Target, an HTH TetR-type domain-containing protein from Alphaproteobacteria: MDRELIVSAALELTLEKGLEALSLRSLATRLEVKAPSLYWHFESKQDLFAAMGERLLRQCLDGMDAHDGWETWLFSFGRQLWRAQVSMRDSGRLLMAIRANAVGTERFSQSVADKLAPFGLSYATANMMQWSVQALITGWLTFHQAGDCKFEDQVEASAMDSLRVLVDGWKSHGQGAS

Starting design, a 73-residue minibinder: GRELLDALFELLSDFMRNIDNPFDRVAVPIAAQFVQYIRFLLDEEDDDDDDDFFDDDFDDEDDDDFDDLFDDF

Predicted starting complex, target first:
């Protein structure tokens, strides 16, 4: 049983029925395996959730439109992240799970650093930027999903406007150029 | 605990409803995400329905140990 196959099935179940419906039994049934086969690949549910979160982040990277600098890269990443999280409830919990998982976080951070290095960004700066984008987008969705949604008709536009402000802030400070 | 985090989130939500400053529209959502991350860590510690997902003792099948049902006869 391939770890990536397990993660794909877990994401499909979460998309269909929410994270609370994801269980060892439902996942084993969907994959037509015995539950111990799944435990061999993951030591805890938080470990699986972190792997699912990493997959969501990588899908955002894969779905990005053309970009010609780190500013457009950050904006495209934030827009993909917004759309991925809106389309899947509980995605915020998955993104928090990978943030709490050191191995998965390091692996994703290296991918981001590799993609931003051609634009002259160091590992540290590239990842401070992309993590700030994640925090901003997930924070906006938390307000949208948890309470009175008075931004209902324009919440995405408002979040993207805030993303522009964040990116402009990074431009003003640069990677230590000021 | 959670009660303080809920109060902080409600305060940030009220603050968010009343701001039109572009800088605060960045800062407040990031602060809210930080609050929710701490809440996530507390929930992970409490983990009071973990048998919904992982069964740590796979030494035997559950009470539905006849899932294939021998009575295909």
């Amino acid at each position: 049983m391939d770890r990536e196959l397990i993660v794909s099935a877990a994401l499909e179940l979460t998309l269909e029925k929410g994270l609370e419906a994801l269980s060892l039994r439902s996942l084993a049934t969907r994959l037509e395996v015995k539950a111990p086969s799944l435990y061999w690949h993951f030591e805890s549910k938080q470990d699986l959730f972190a792997a699912m979160g990493e997959r969501l982040l990588r899908q955002c990277l894969d779905g990005m439109d053309a970009h010609d600098g780190w500013e457009t890269w950050l904006f495209s990443f934030g827009r993909q992240l917004w759309r991925a999280q809106v389309s899947m409830r509980d995605s915020g919990r998955l993104l928090m799970a990978i943030r709490a998982n050191a191995v998965g976080t390091e692996r994703f951070s290296q991918s981001v650093a590799d993609k931003l290095a051609p634009f002259g960004l160091s590992y540290a700066t590239a990842n401070m930027m992309q993590w700030s984008v994640q925090a901003l987008i997930t924070g906006w969705l938390t307000f949208h999903q948890a309470g009175d949604c008075k931004f209902e008709d324009q919440v995405e536009a408002s979040a993207m406007d805030s993303l522009r402000v964040l990116v402009d802030g990074w431009k003003s400070h640069g990677q230590g150029a000021s | 605990g959670r009660e303080l985090l809920d109060a902080l989130f409600e305060l940030l939500s009220d603050f968010m409803r009343n701001i039109d400053n572009p800088f605060d529209r960045v800062a407040v959502p990031i602060a809210a995400q930080f609050v929710q991350y701490i809440r996530f860590l507390l929930d992970e510690e409490d983990d009071d329905d973990d048998d919904d997902f992982f069964d740590d003792d796979f030494d035997d099948e559950d009470d539905d140990d006849f899932d294939d049902l021998f009575d295909d006869f």

The site is mostly helical. The binder's first two helices meet a largely nonpolar stretch of the target that includes L136, W140, F143 and V165. The second helix continues past target M96 and A100, and the third reaches target L24 and the residues around K45.

Every structure and binding effect described here comes from computation, not experiment. Each trial alters the template, the best design up to that point.

## Trial 1: D47E

Binder D47, in helix 2, only grazes target K45 and Q46. What does D47E, a longer acid, do?

Result: Predicted binding is essentially unchanged, and the template stays. E47 forms salt bridges with target K45 and R93, but such exposed charge pairs may gain little over interacting with water.

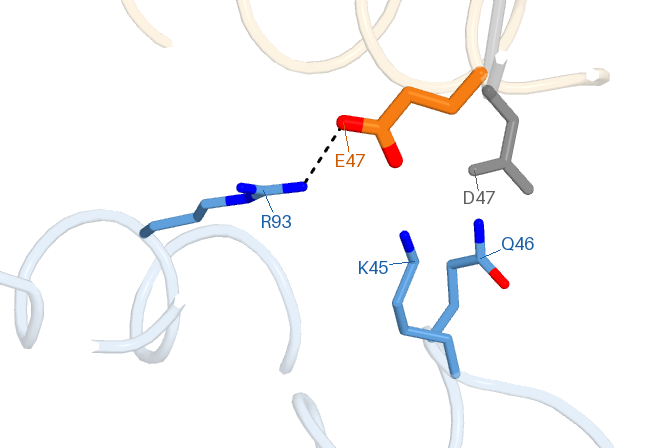
D47E near target K45, Q46 and R93, with the old side chain gray, the new one orange and target residues blue. Throughout, dashed lines are the polar contacts of just the one model drawn; the text goes by what most predictions agree on, which may be fewer bonds.

## Trial 2: Y37H and F40P

In binder helix 2, Y37 rests against target M96, R99 and A100, and F40 against target M96 and A97. How does the design fare with Y37H and F40P together?

Result: The pair is computed to be strongly unfavorable and is dropped. The variant cannot be placed reliably on the target. Both changes reduce nonpolar surface, and proline can disrupt a helix, but this trial cannot separate their effects.

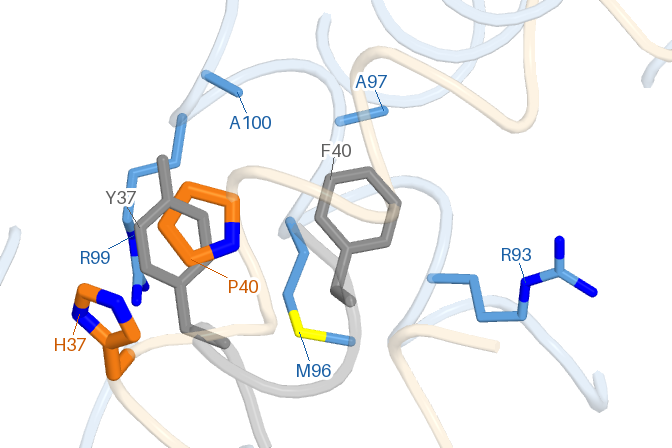
Y37H and F40P, overlaid on the template's pose, near target R93, M96, A97, R99 and A100.

## Trial 3: D47H

Binder D47 still lies at the fringe of target K45 and Q46. Does trading its acid for a ring, D47H, matter?

Result: The predicted effect is neutral, so D47 remains. H47 makes no lasting contact with the target. With aspartate, glutamate and histidine all comparable, this position appears to contribute little.

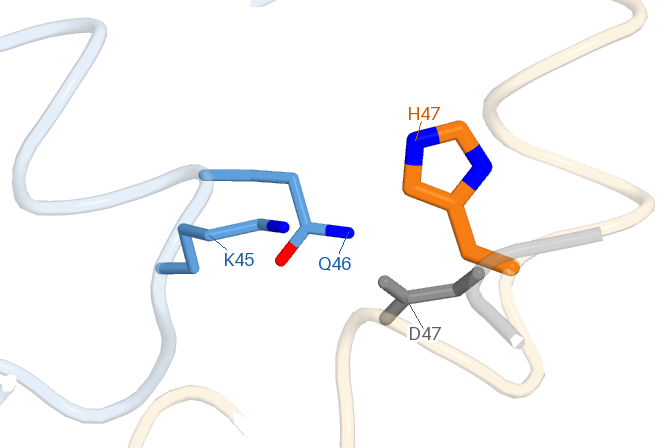
D47H beside target K45 and Q46.

## Trial 4: Q33N

Binder Q33, in helix 2, touches target A135 and T138. What follows from shortening it with Q33N?

Result: Q33N is predicted to strengthen binding and enters the template. N33 keeps the contact with target A135 and adds none. The shorter amide may fit more easily where the helix runs close to the target, though the contacts alone do not explain the gain.

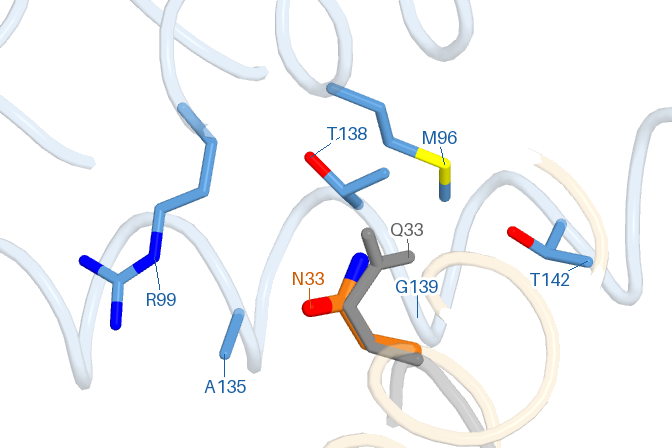
Q33N among target M96, R99, A135, T138, G139 and T142.

## Trial 5: D52E

Binder D52, in helix 3, has no consistent partner on the target. What is the effect of D52E?

Result: The calculation shows no real preference, and the change is left behind. E52 also finds no partner. Binder D50 gains a hydrogen bond to the backbone of target K45, without evident benefit.

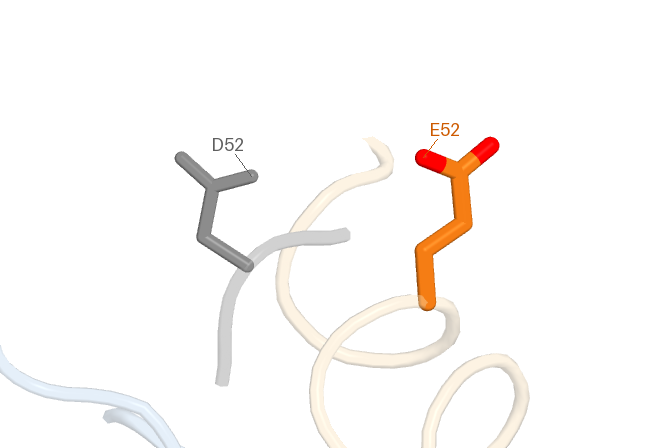
D52E, with the old binder overlaid on the new pose and no target residue near enough to draw.

## Trial 6: F40Y

Binder F40 lies against target M96 and A97. What happens when F40Y adds a hydroxyl to the ring?

Result: The variant is about an equal predicted binder, so F40 stays. Y40 keeps those contacts and also reaches target R93. The shared aromatic ring probably does the useful work.

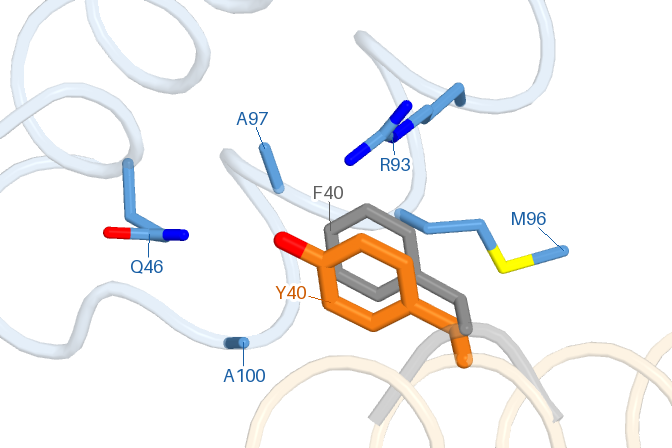
F40Y with target Q46, R93, M96, A97 and A100.

## Trial 7: Y37H

Binder Y37 covers target M96, R99 and A100. What does Y37H do by itself?

Result: Y37H is predicted to weaken binding greatly and is discarded. Again no dependable binding arrangement emerges, this time without the proline. Histidine is smaller and less hydrophobic, and probably cannot replace tyrosine's broad cover of the methionine and the arginine's nonpolar stem.

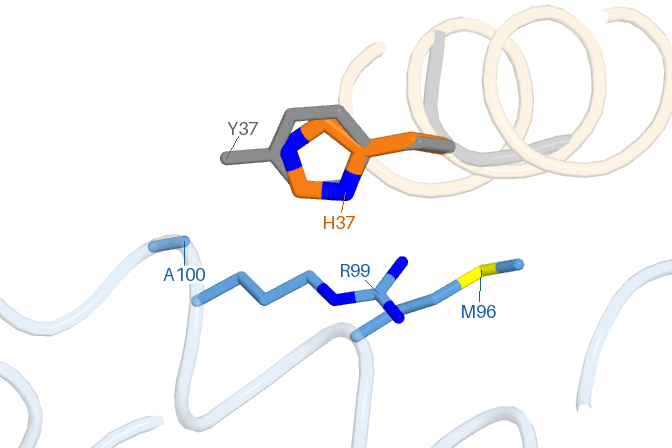
Y37H beside target M96, R99 and A100.

## Trial 8: A32I

Binder A32, in helix 2, touches target F143. How does the bulkier A32I compare?

Result: A32I is favored by the calculation and is carried forward. I32 sits against target G139 and T142, and plausibly fills space over the glycine that alanine leaves open. Neighboring contacts shift too: binder R17 now meets target F143, binder F9 and V28 leave it, and binder V26 loses target S162.

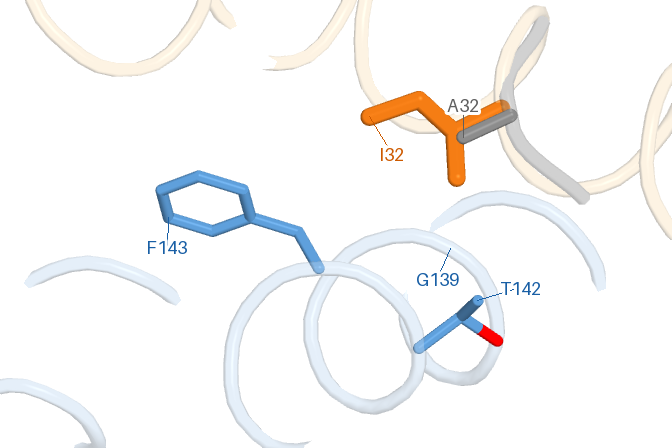
A32I with target G139, T142 and F143.

## Trial 9: Y37L, D51A and F54Y

Binder Y37 now contacts target M96 and R99. In helix 3, binder D51 has no regular partner, while binder F54 touches target L24, Y39, E43 and S44. What is the combined effect of Y37L, D51A and F54Y?

Result: The predicted effect is negative, and none of these is kept. L37 still meets target M96 and R99, and A51 stays unengaged. Y54 retains target Y39 and hydrogen-bonds to the backbone of target F42 and E43, but loses target L24. Binder D49 gains a salt bridge with target K45. Losing the ring at 37 or the nonpolar contact at 54 could outweigh the new polar bonds, but neither is isolated here.

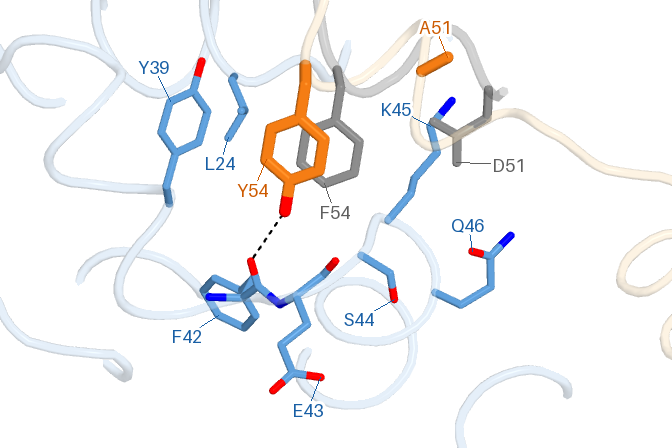
F54Y and D51A near target L24, Y39 and F42 through Q46.

## Trial 10: S13I and D49G

Binder S13, in helix 1, touches target F143, and binder D49, in a loop, has no persistent target contact. Where do S13I and D49G leave the design?

Result: The variant is a better predicted binder, and both changes join the template. I13 lies against target F143 and A146, while G49 just brushes target K45. Binder F23 gains contact with target V165, and binder R25 with target W140, including a backbone hydrogen bond. Binder F9, I32 and Q36 lose target A146, G139 and T142, respectively. Isoleucine suits this nonpolar surface, but a more flexible loop could also contribute.

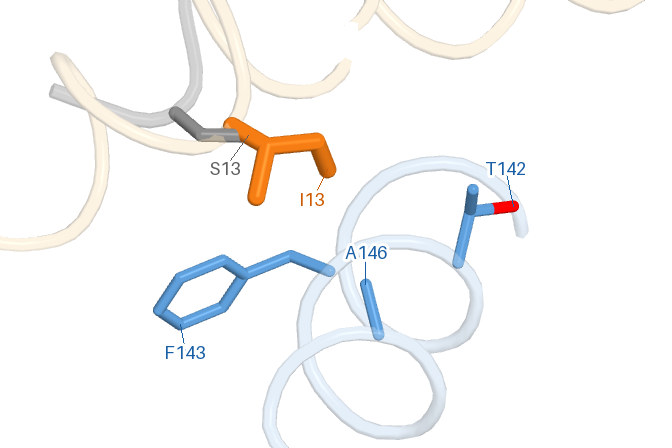
S13I with target T142, F143 and A146.

## Trial 11: D48V

Binder D48, in the same loop, makes glancing contact with target Q46. What comes of the nonpolar swap D48V?

Result: The change is computed to be neutral and is not adopted. V48 settles against nothing on the target, so its nonpolar surface probably has little to offer.

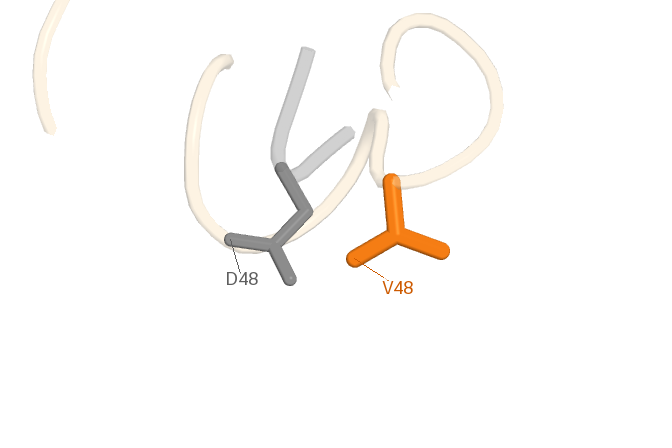
D48V, with no target residue close enough to be shown.

## Trial 12: P29T and G49F

Binder P29, in helix 2, nestles among target L136, G139 and W140, and binder G49 skims target K45. How do P29T and G49F perform together?

Result: The pair is heavily disfavored by the calculation, and the template stands. The variant has no trustworthy placement on the target. Threonine may spoil the compact nonpolar fit of proline, or phenylalanine may restrict the loop; either or both could be responsible.

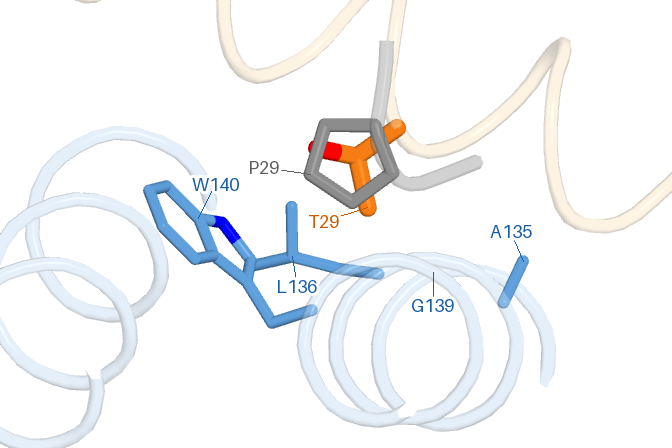
P29T with target A135, L136, G139 and W140.

## Trial 13: I19T, D50E and L69H

Binder loop residues I19 and L69, and D50 in helix 3, all lack stable target contacts. What do I19T, D50E and L69H do as a set?

Result: The set is computed to be favorable and is built into the template. E50 reaches target S44, T19 and H69 remain off the interface, and binder F40 loses a contact with target R93. The longer acid may help, as may more polar loops, but no single change can be credited.

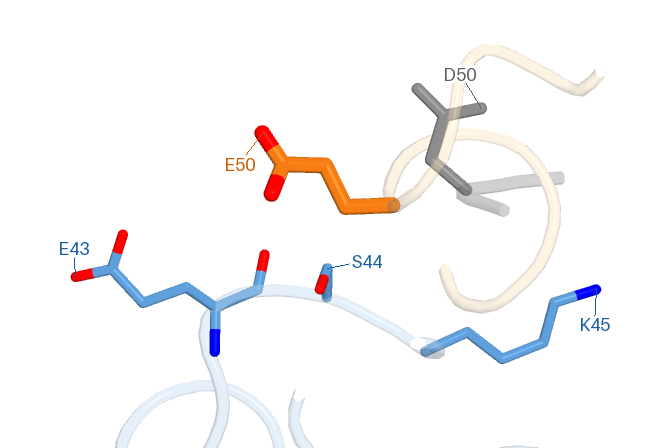
D50E near target E43, S44 and K45.

## Trial 14: L41Q, E44V and F70R

In binder helix 2, L41 lightly touches target A100, and E44 rests on target Q46. Binder F70, in a loop, has no fixed target partner. What is the outcome of L41Q, E44V and F70R?

Result: Predicted binding is about level, and the template is retained. Q41 still grazes target A100, V44 meets target Q46, and R70 stays unengaged. These positions seem tolerant, although opposing effects could cancel.

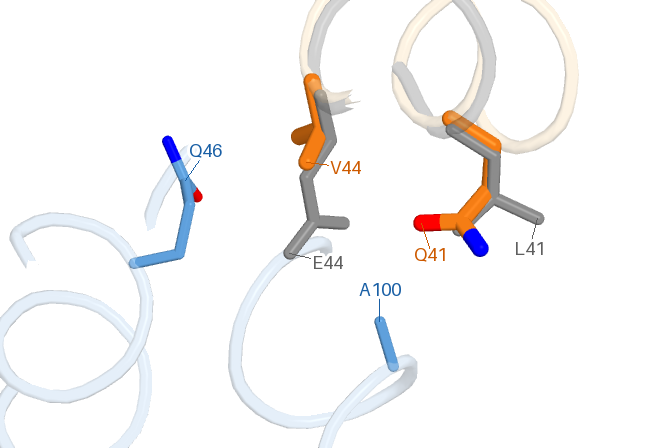
E44V and L41Q with target Q46 and A100.

## Trial 15: E44V

Binder E44 remains against target Q46. What does E44V do alone?

Result: The predicted effect is negligible, so E44 is kept. V44 makes the same contact, which suggests that it does not depend on a negative charge.

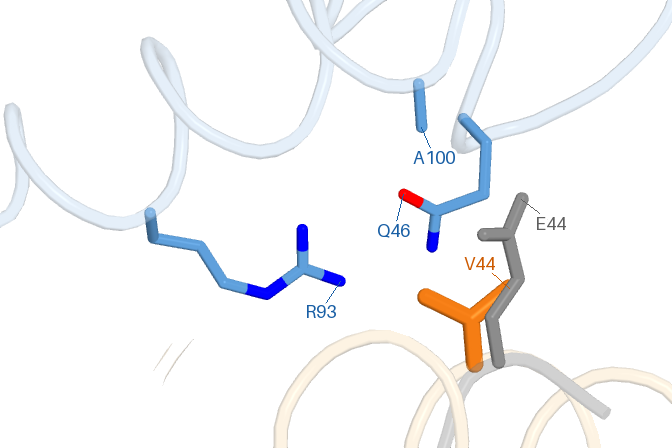
E44V near target Q46, R93 and A100.

## Trial 16: Q36L

Binder Q36, in helix 2, touches target M96. How does the nonpolar Q36L fare?

Result: The calculation rates it much like the template, and it is not taken up. L36 contacts target M96 and T142, and binder I32 regains target G139. The contacts do not explain why this added packing brings no gain.

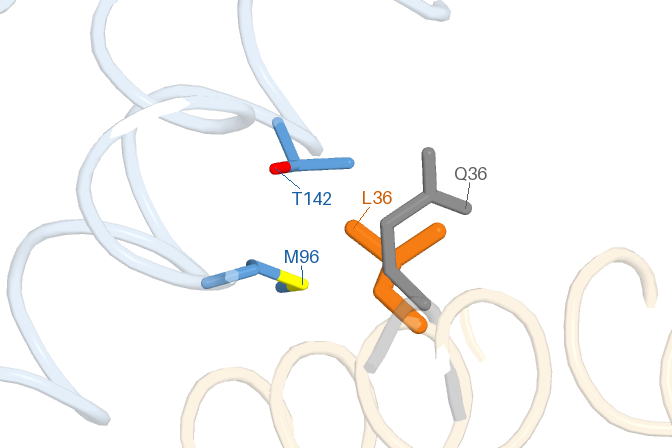
Q36L with target M96 and T142.

## The final design

The best design is the template from trial 13, carrying S13I, I19T, A32I, Q33N, D49G, D50E and L69H. It is a far better predicted binder than the starting design, and its interface is modelled with confidence.

Final sequence: GRELLDALFELLIDFMRNTDNPFDRVAVPIAINFVQYIRFLLDEEDDDGEDDFFDDDFDDEDDDDFDDHFDDF

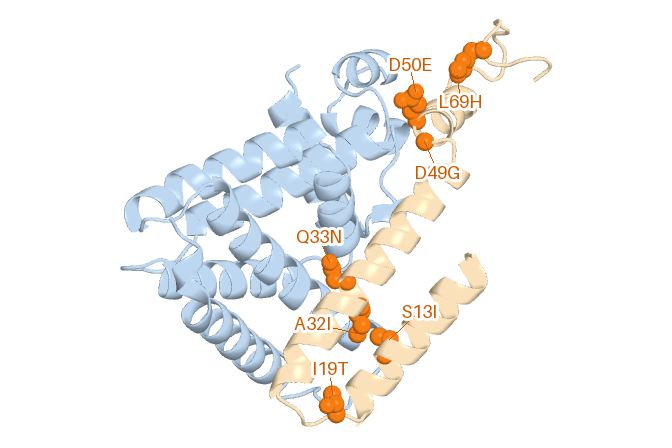
The whole final complex, with the target pale blue, the binder pale orange and side chains that differ from the start as orange spheres.

## What this target wants

The predictions favor nonpolar cover of the target surface from L136 to A146 and around V165. Binder F9, I13, M16, F23, V26, P29, I30 and I32 supply it, while binder R25 adds backbone hydrogen bonding with target W140 and S162. On the binder, isoleucine is preferred to alanine at 32 and the shorter amide at 33. Isoleucine at 13 looks suitable, though it was tested only alongside D49G.

Over target M96, the predictions favor keeping tyrosine at binder 37, with either phenylalanine or tyrosine at 40. Binder F53 and F54 provide further aromatic cover around target L24.

The clearest change to avoid is histidine at binder 37. P29T, G49F, F40P, Y37L, D51A and F54Y appear only in disfavored combinations, so their individual costs are unknown. The swaps tried at binder 36, 44, 47, 48 and 52 make little predicted difference, even when they add salt bridges or packing.